Researcher: The binder covers a largely hydrophobic, helical surface of a reverse transcriptase zinc-binding domain-containing protein from Solanaceae.

The target: MSIPKNAVWVVRKILELRKLILDLPTMQGDLTSRLMKLQSNDGRFSIKKLYQMQFPQNQKVHWKSLILQPHIYPRHKFNLWPAVQDRLPTVERLQKIGIQVPQACVFCGLADEYFEHLFFGCYYTKNILQRLLNWLSCPRQINTCQEGVKWVTTCARKNKGFGTIVSAVFGMMVYLIWRNMNKIRFQSGSSFLDRMYRETAIHIHIRGNSYLSWQKHLEALD

The starting minibinder, our first template: GPLDAAQAESQRQGDENIAQAKADGMSKDYVENLEKFVRLVMRFYDVYKAIRRALAEGSSDERKMRLYEELGGVFMQLLMTMEMILFLAMLAQ

Predicted starting complex, target first:
């Protein structure tokens, strides 16, 4: 695959803006992890290495089949794709590139925010996942992203109707949790578990109007 | 100043890249995300300049903290928009 020129420009712009952040007094982060991954072996910047970080080469992983499903809302794929690759911008990742933000989870306040806590370890976000799985009549303990992706991918492969509903719910959950974390942390917003649950259920019913394979399953749900 | 010039240049480059993506027949979603990226770059410069002013004026710690948090949020959105652009580029192959 050739890299589009405008995608190269986007990457270069990110690097320019990161340099501006690093020039601020309170954002002097370690340059090692991100810049070293973007440099060639001789210390020059490498667009190829940045691309490899975003598009793993020649790997067959189950998460690709999940991400490419057409019934997952495109907006939800924004978060899901980087999330399953452990690249979702969280506070932990911002700190690794030198951006200083408070570390505590905005939902529970009891642990530092990192990817696995935010989505699978936090009492509040875990409750949302459990309510959604109960709503779908498929309760399951999911404690890691790997467990969730493997299970959802298997469901979608084995059952093209119900399994794809489960995958759409999973993608939307990831999107809503990330969106609400950012709203609370950076935009003085608030969040309600019931709203995230209801928004998911409503979106799934609306999407079901476009999918014959979903309609029978959705008639059994509230 | 130099930041105003950099912001204007970034807008010009962004407009050029959006036009090129349209000419190349990139998807509607790809073009929309590129447009969103350019808007976020402009917001980044606005917040960054506000931070520089707050530092120079000796603004309160509370105001400086709020501005830094806003910059972090804008940059997080820039990273996510970049991820989507790269994802959509992958799908186009």
């Amino acid at each position: 695959m050739s890299i589009p020129k405008n995608a190269v420009w986007v990457v270069r712009k990110i690097l320019e803006l990161r340099k501006l952040i690093l020039d601020l007094p309170t954002m002097q982060g370690d340059l090692t992890s991100r810049l070293m991954k973007l440099q060639s072996n001789d210390g020059r910047f490498s667009i190829k290495k940045l691309y490899q970080m975003q598009f793993p080469q020649n790997q067959k992983v189950h998460w690709k089949s999940l991400i490419l499903q057409p019934h997952i809302y495109p907006r939800h794929k924004f978060n899901l794709w980087p999330a399953v690759q452990d690249r979702l911008p969280t506070v932990e990742r911002l700190q690794k590139i030198g951006i200083q933000v408070p570390q505590a989870c905005v939902f529970c306040g009891l642990a530092d925010e990192y990817f696995e806590h935010l989505f699978f370890g936090c009492y509040y976000t875990k409750n949302i996942l459990q309510r959604l799985l109960n709503w779908l009549s498929c309760p399951r303990q999911i404690n890691t992203c790997q467990e969730g992706v493997k299970w959802v991918t298997t469901c979608a492969r084995k059952n093209k109707g119900f399994g794809t509903i489960v995958s759409a719910v999973f993608g939307m959950m990831v999107y809503l949790i990330w969106r609400n974390m950012n709203k609370i942390r950076f935009q003085s917003g608030s969040s309600f578990l019931d709203r995230m649950y209801r928004e998911t259920a409503i979106h799934i019913h609306i999407r079901g109007n476009s999918y014959l394979s979903w309609q029978k399953h959705l008639e059994a749900l509230d | 100043g130099p930041l105003d010039a950099a912001q204007a240049e970034s807008q010009r480059q962004g407009d050029e890249n959006i036009a090129q993506a349209k000419a190349d027949g990139m998807s509607k979603d790809y073009v929309e995300n590129l447009e969103k990226f350019v808007r976020l770059v402009m917001r980044f410069y606005d917040v960054y300049k506000a931070i520089r002013r707050a530092l120079a004026e000796g603004s309160s710690d509370e105001r400086k903290m709020r501005l830094y948090e806003e910059l972090g949020g804008v940059f997080m959105q820039l990273l996510m928009t970049m991820e989507m652009i790269l994802f959509l580029a992958m799908l186009a192959q």

Modeller: Its first two helices lie along the target's Asn6 to Pro25 stretch, while its third also reaches the surface around target Phe78 and Pro89. The structures are computed rather than measured, so every effect on binding is a prediction.

Researcher: What comes of the binder mutations Tyr48→Phe, Glu83→Leu, Leu86→Ile and Met90→Leu?

Modeller: Predicted binding is about unchanged, so the template stays. Phe48 loses a hydrogen bond to target Leu20's backbone. As the binder shifts, Leu83 trades a hydrogen bond with target Gln54 for contact with Leu50 and Tyr51, while Ile86 and Leu90 leave target Phe55.

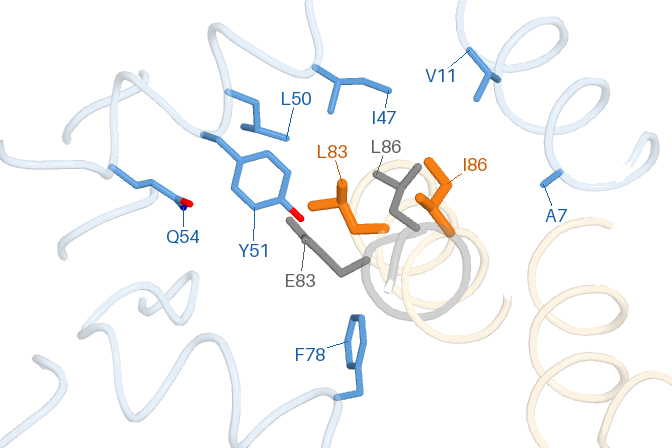
Glu83→Leu and Leu86→Ile near target Leu50, Tyr51 and Gln54, with old side chains gray, new ones orange and target residues blue. Each close-up shows one of several predicted models, with close polar atoms joined by dashes; only those that persist from model to model count as bonds in the text.

Researcher: And Gln20→Thr with Met84→Asn?

Modeller: The pair is predicted to improve binding and enters the template. Position 20 still only grazes target Asn6, and position 84 still meets target Phe78, so these contacts don't explain the gain. Elsewhere, binder Leu86 gains target Trp81.

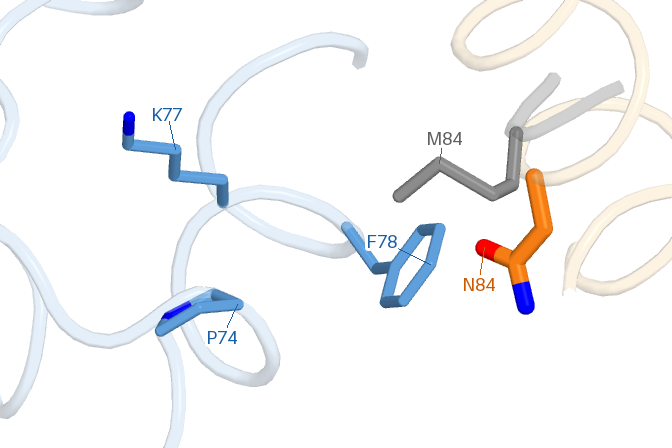
Met84→Asn beside target Lys77 and Phe78.

Researcher: How about Asn17→His and Phe75→Glu?

Modeller: That design is far less likely to bind, by the model. His17 keeps target Asn6 and Trp9, but Glu75 abandons the pocket of target Ile14, Ile21, Leu94, Ile97 and Ile99, and the binder moves. Burying a charge there is probably too costly.

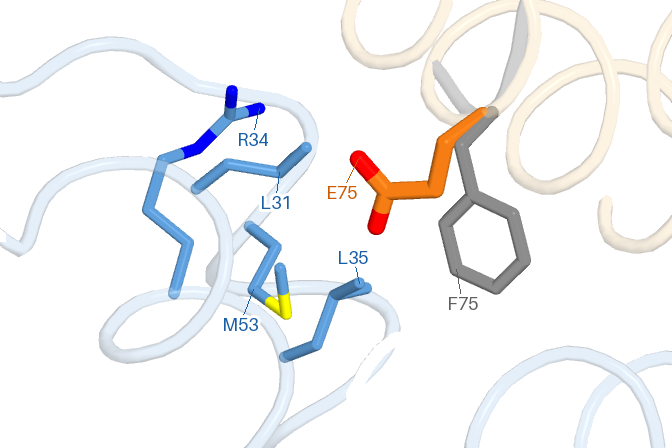
Phe75→Glu with target Leu31, Arg34 and Leu35, the old binder overlaid on the new pose.

Researcher: What about Leu3→Phe, Gly72→Lys, Leu86→Asn and Ala89→Met?

Modeller: These are predicted to boost binding, and all join the template. Lys72 reaches where glycine hardly could, lying against target Ile99 and Phe186 and hydrogen-bonding to Gln100's backbone. Asn86 bonds to target Gln54's backbone, and Met89 extends from target Pro4 to Ala7 and Phe55. Position 3 stays peripheral. No single mutation can take the credit.

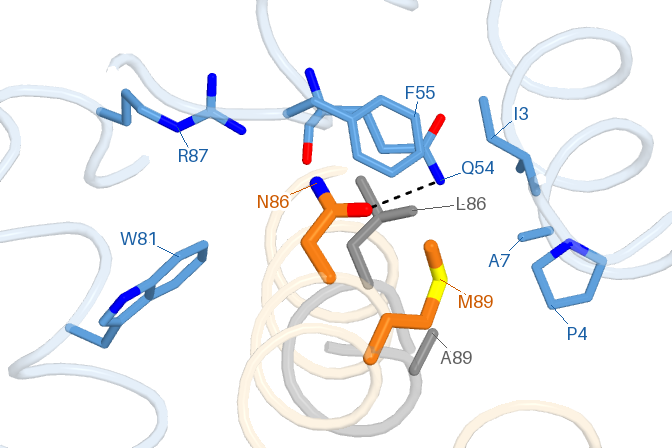
Leu86→Asn and Ala89→Met among target Pro4, Ala7, Gln54, Phe55 and Trp81.

Researcher: Next, Ser10→Phe, Gln13→Lys, Phe44→Tyr and Asp61→Ser?

Modeller: They are predicted to impair binding severely, and the binder cannot be placed reliably. In the template, Ser10 and Gln13 hydrogen-bond to target Lys13, and Phe44 covers target Leu17, Leu20 and Ile21. Losing those bonds may matter, but the cause is uncertain.

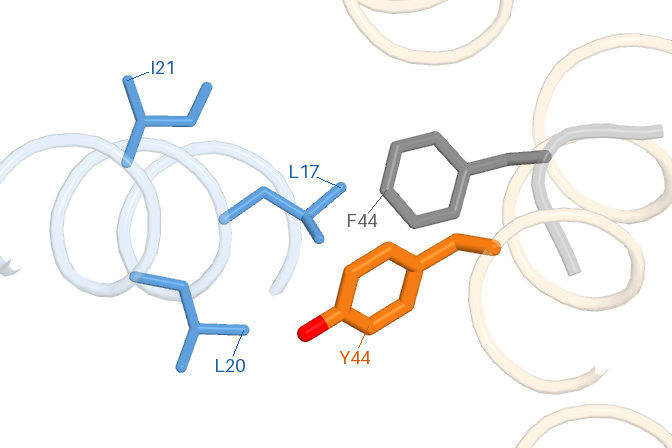
Phe44→Tyr with target Leu17, Leu20 and Ile21.

Researcher: And Glu83→Leu with Leu91→Val?

Modeller: This step is predicted to diminish binding sharply. Position 91 makes no lasting contact either way, but Leu83 forfeits a salt bridge to target Arg87. The starting design lacked that bridge, which may be why leucine was tolerated earlier.

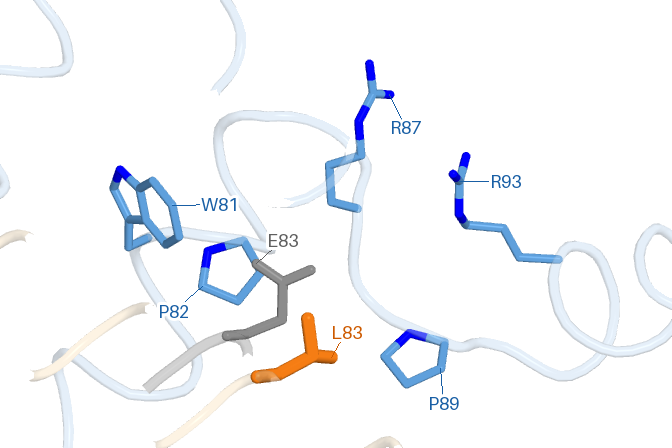
Glu83→Leu near target Pro82, Arg87 and Pro89.

Researcher: What follows from Glu57→Asn, Phe75→Glu, Asn86→Leu and Met89→Ala?

Modeller: By the model, the result is much less likely to bind. In a shifted binder, Glu75 retains only target Ile21, Leu86 lacks the bond to target Gln54, and Ala89 reaches only target Pro4. Position 57 stays off the interface.

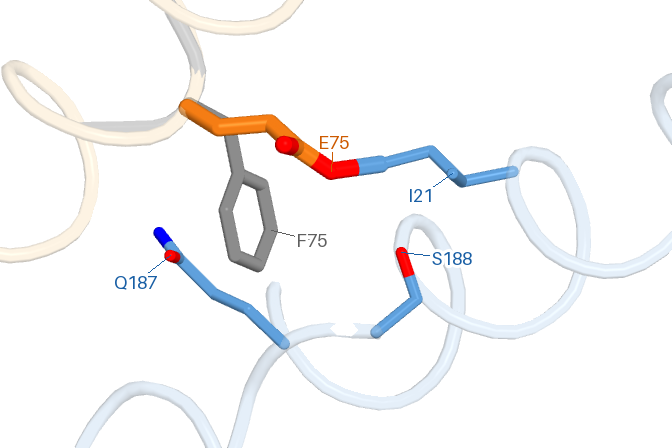
Phe75→Glu with target Ile21 and Gln187, the old binder overlaid on the new pose.

Researcher: Now Phe44→Arg, Ile51→Asn, Lys64→Ser and Glu69→Met?

Modeller: The set is predicted to impair binding. Arg44 keeps phenylalanine's neighbours and bonds to target Leu17's backbone, and Met69 gains target Phe186. But Asn51 and Ser64 release target Leu24 and Met27, suggesting that this loop prefers longer, greasier side chains.

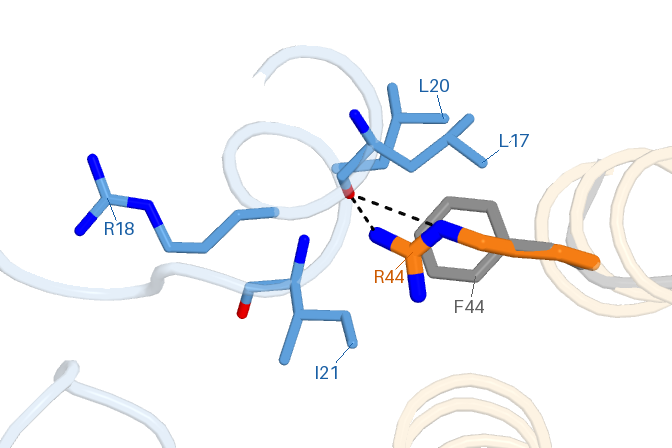
Phe44→Arg against target Leu17, Leu20 and Ile21.

Researcher: How do Ser10→Glu and Phe37→Trp fare?

Modeller: They are predicted to diminish binding greatly. Glu10 forms a salt bridge with target Lys13 but sits near the like-charged target Glu16. Trp37 keeps phenylalanine's partners, yet binder Gln13 loses its hydrogen bonds to target Trp9 and Lys13, perhaps through crowding.

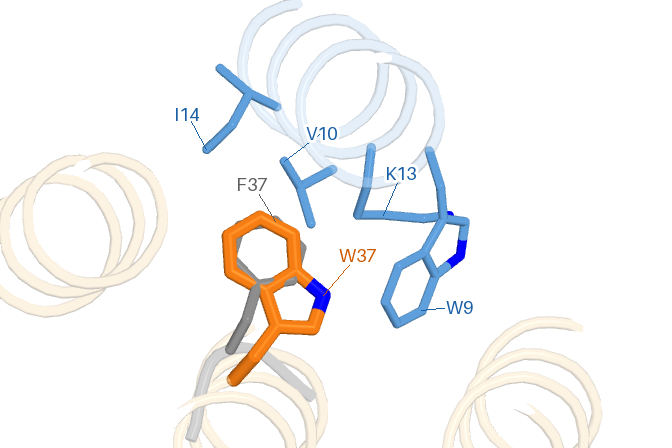
Phe37→Trp against target Trp9, Val10, Lys13 and Ile14.

Researcher: And Phe75→Glu with Asn84→Glu?

Modeller: The model rates this far less likely to bind. The binder moves, Glu75 holds only Ile21 of the target's pocket, and Glu84 leaves target Phe78. Both sites seem ill suited to a carboxylate.

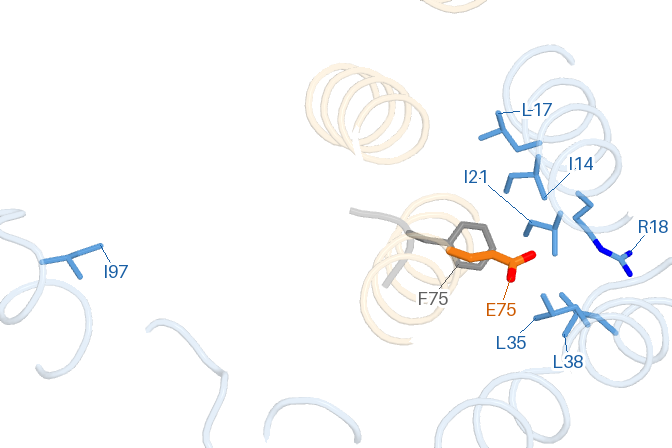
Phe75→Glu near target Ile14, Leu17, Ile21 and Ile97.

Researcher: What of Met80→Glu and Asn86→Leu?

Modeller: Together they are predicted to impair binding heavily. Methionine nestles among target Asn79, Leu88, Pro89 and Trp178, a mostly nonpolar site that glutamate vacates as the binder shifts. Leu86 gives up target Gln54 and Trp81.

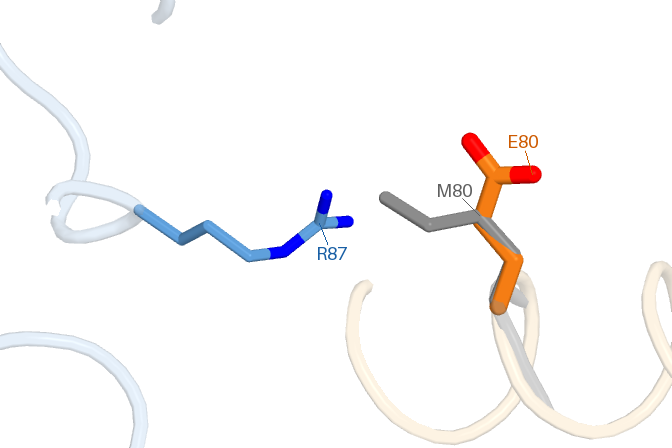
Met80→Glu with target Arg87, the old binder overlaid on the new pose.

Researcher: Then Tyr45→Leu, Leu71→Ala, Gly73→Asn and Gln77→Leu?

Modeller: The mutations are predicted to diminish binding substantially. Leu45 keeps target Leu17 but loses Leu20, and Ala71 falls short of target Ile21. Asn73 gains target Phe186, while Leu77 finds no partner. Thinner hydrophobic coverage is a plausible cause.

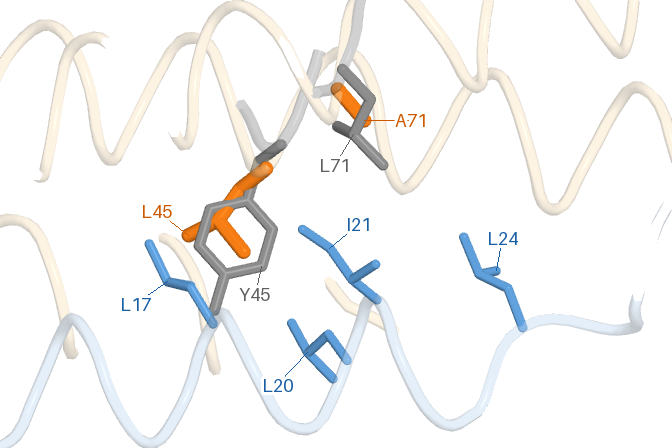
Tyr45→Leu and Leu71→Ala by target Leu17, Leu20 and Ile21.

Researcher: How about Phe75→Tyr with Leu91→Phe?

Modeller: This variant is much less likely to bind, by the model. Tyr75 hydrogen-bonds to target Ile14's backbone but loses Leu94 and Ile97, although Phe91 gains target Ile67, Leu68 and Trp81. Even a hydroxyl may be unwelcome in the pocket.

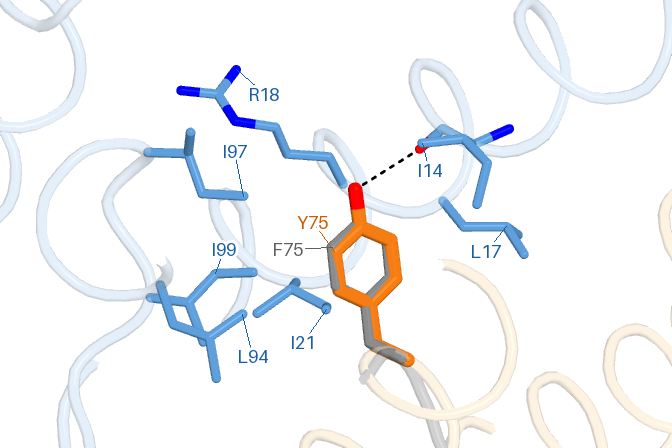
Phe75→Tyr among target Ile14, Ile21, Leu94 and Ile97.

Researcher: And Phe37→Leu with Phe87→Asp?

Modeller: That combination is predicted to impair binding greatly, and the binder repositions. Leu37 keeps target Trp9 and Val10 but misses Lys13 and Ile14. Asp87 surrenders target Ile67, Lys77, Phe78 and Trp81, a patch that probably needs a broad nonpolar face.

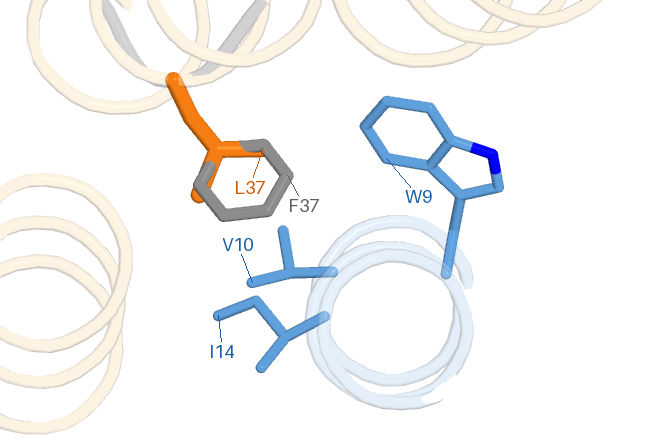
Phe37→Leu with target Trp9, Val10 and Ile14, the old binder overlaid on the new pose.

Researcher: What happens with Lys72→His and Phe87→Ile?

Modeller: They are predicted to diminish binding steeply. In a displaced binder, His72 loses target Ile99, Gln100 and Phe186, and Ile87 meets target Pro89 instead of the aromatic patch. Hydrophobicity alone may not suffice at 87.

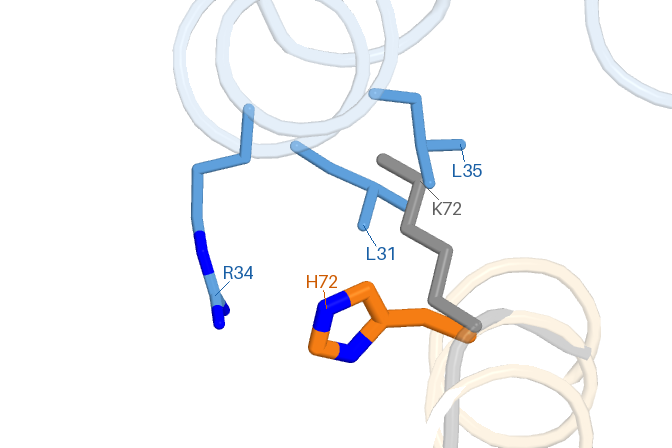
Lys72→His with target Leu31, Arg34 and Leu35, the old binder overlaid on the new pose.

Researcher: Next, Phe37→Val, Leu55→Ile, Leu79→Met and Glu83→Val?

Modeller: By the model, this design is less likely to bind. Val37 misses target Lys13 and Ile14, and Val83 exchanges the salt bridge for contact with target Gln54 and Trp81, apparently a poor trade. Ile55 keeps target Pro25, while Met79 swaps target Ile14 for Ile97.

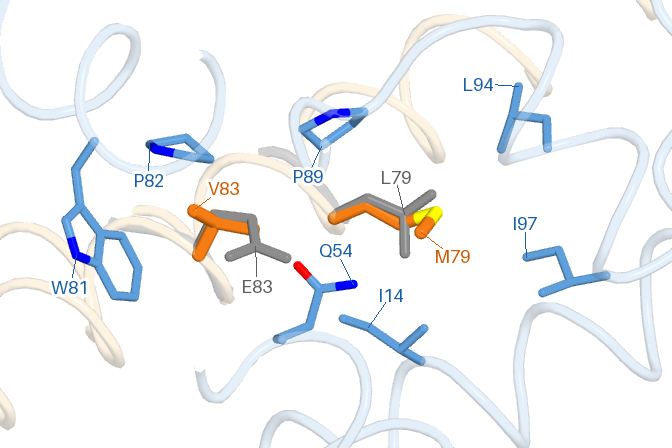
Glu83→Val and Leu79→Met near target Trp81, Pro89 and Ile97.

Researcher: And Asn84→Met with Asn86→Leu?

Modeller: Restoring these original residues is predicted to impair binding severely. The binder shifts, Met84 leaves target Phe78, and Leu86 loses target Gln54 and Trp81. The asparagines may help seat the third helix in this template.

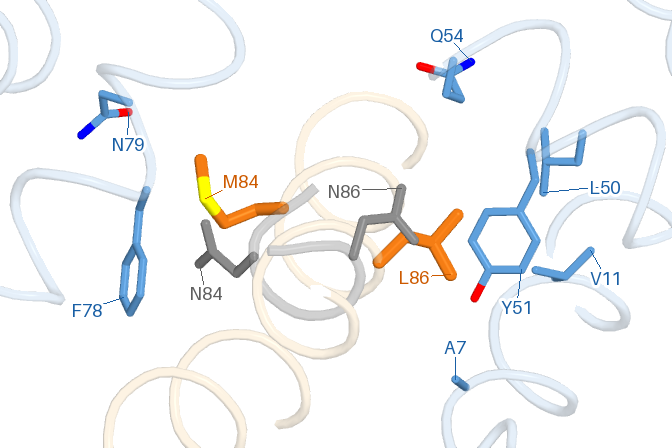
Asn86→Leu and Asn84→Met near target Val11, Gln54 and Phe78.

Researcher: What about Glu69→Asp, Ile85→Leu, Phe87→Leu and Leu91→Phe?

Modeller: The model finds this far less likely to bind. Positions 69, 85 and 91 have little target contact before or after, but Leu87 loses the whole patch around target Trp81 as the binder moves, again suggesting a need for the ring.

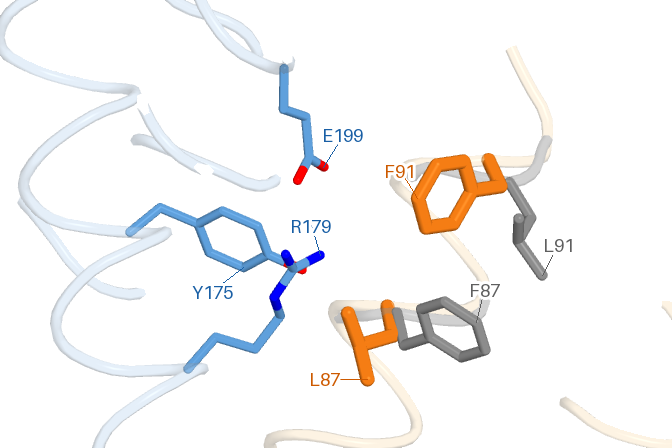
Phe87→Leu and Leu91→Phe with target Tyr175, Arg179 and Glu199, the old binder overlaid on the new pose.

Researcher: Which design is best overall?

Modeller: The template carrying Leu3→Phe, Gln20→Thr, Gly72→Lys, Met84→Asn, Leu86→Asn and Ala89→Met. By the model, it is far more likely to bind than the start, with a confidently predicted interface.

Its sequence: GPFDAAQAESQRQGDENIATAKADGMSKDYVENLEKFVRLVMRFYDVYKAIRRALAEGSSDERKMRLYEELKGVFMQLLMTMENINFLMMLAQ

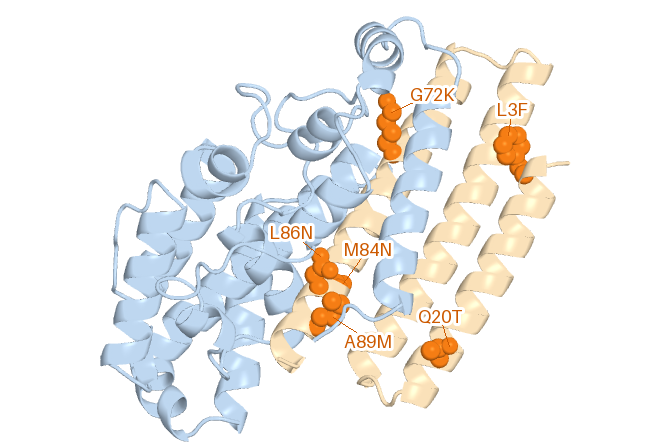
The final complex, target pale blue and binder pale orange, with side chains that differ from the start as orange spheres.

Researcher: So what does this target want?

Modeller: Mutations always came in groups, so each preference is inferred. The predictions favor binder Phe75 in the target's Ile14–Ile97 pocket, Phe37 over target Trp9 to Ile14, and Phe87 by target Trp81. Around these, they favor ample hydrophobic side chains at binder positions 44, 45, 51, 71, 80 and 89.

Polar residues appear to suit specific partners: binder Ser10 and Gln13 with target Lys13, Lys72 with target Gln100's backbone, Glu83 with target Arg87, and Asn86 with target Gln54's backbone. Asn84 is also favored, for less clear reasons. Avoid carboxylates at binder positions 75, 80 and 87, shrinking or enlarging the three central phenylalanines, and trading those polar links for extra hydrophobic contact.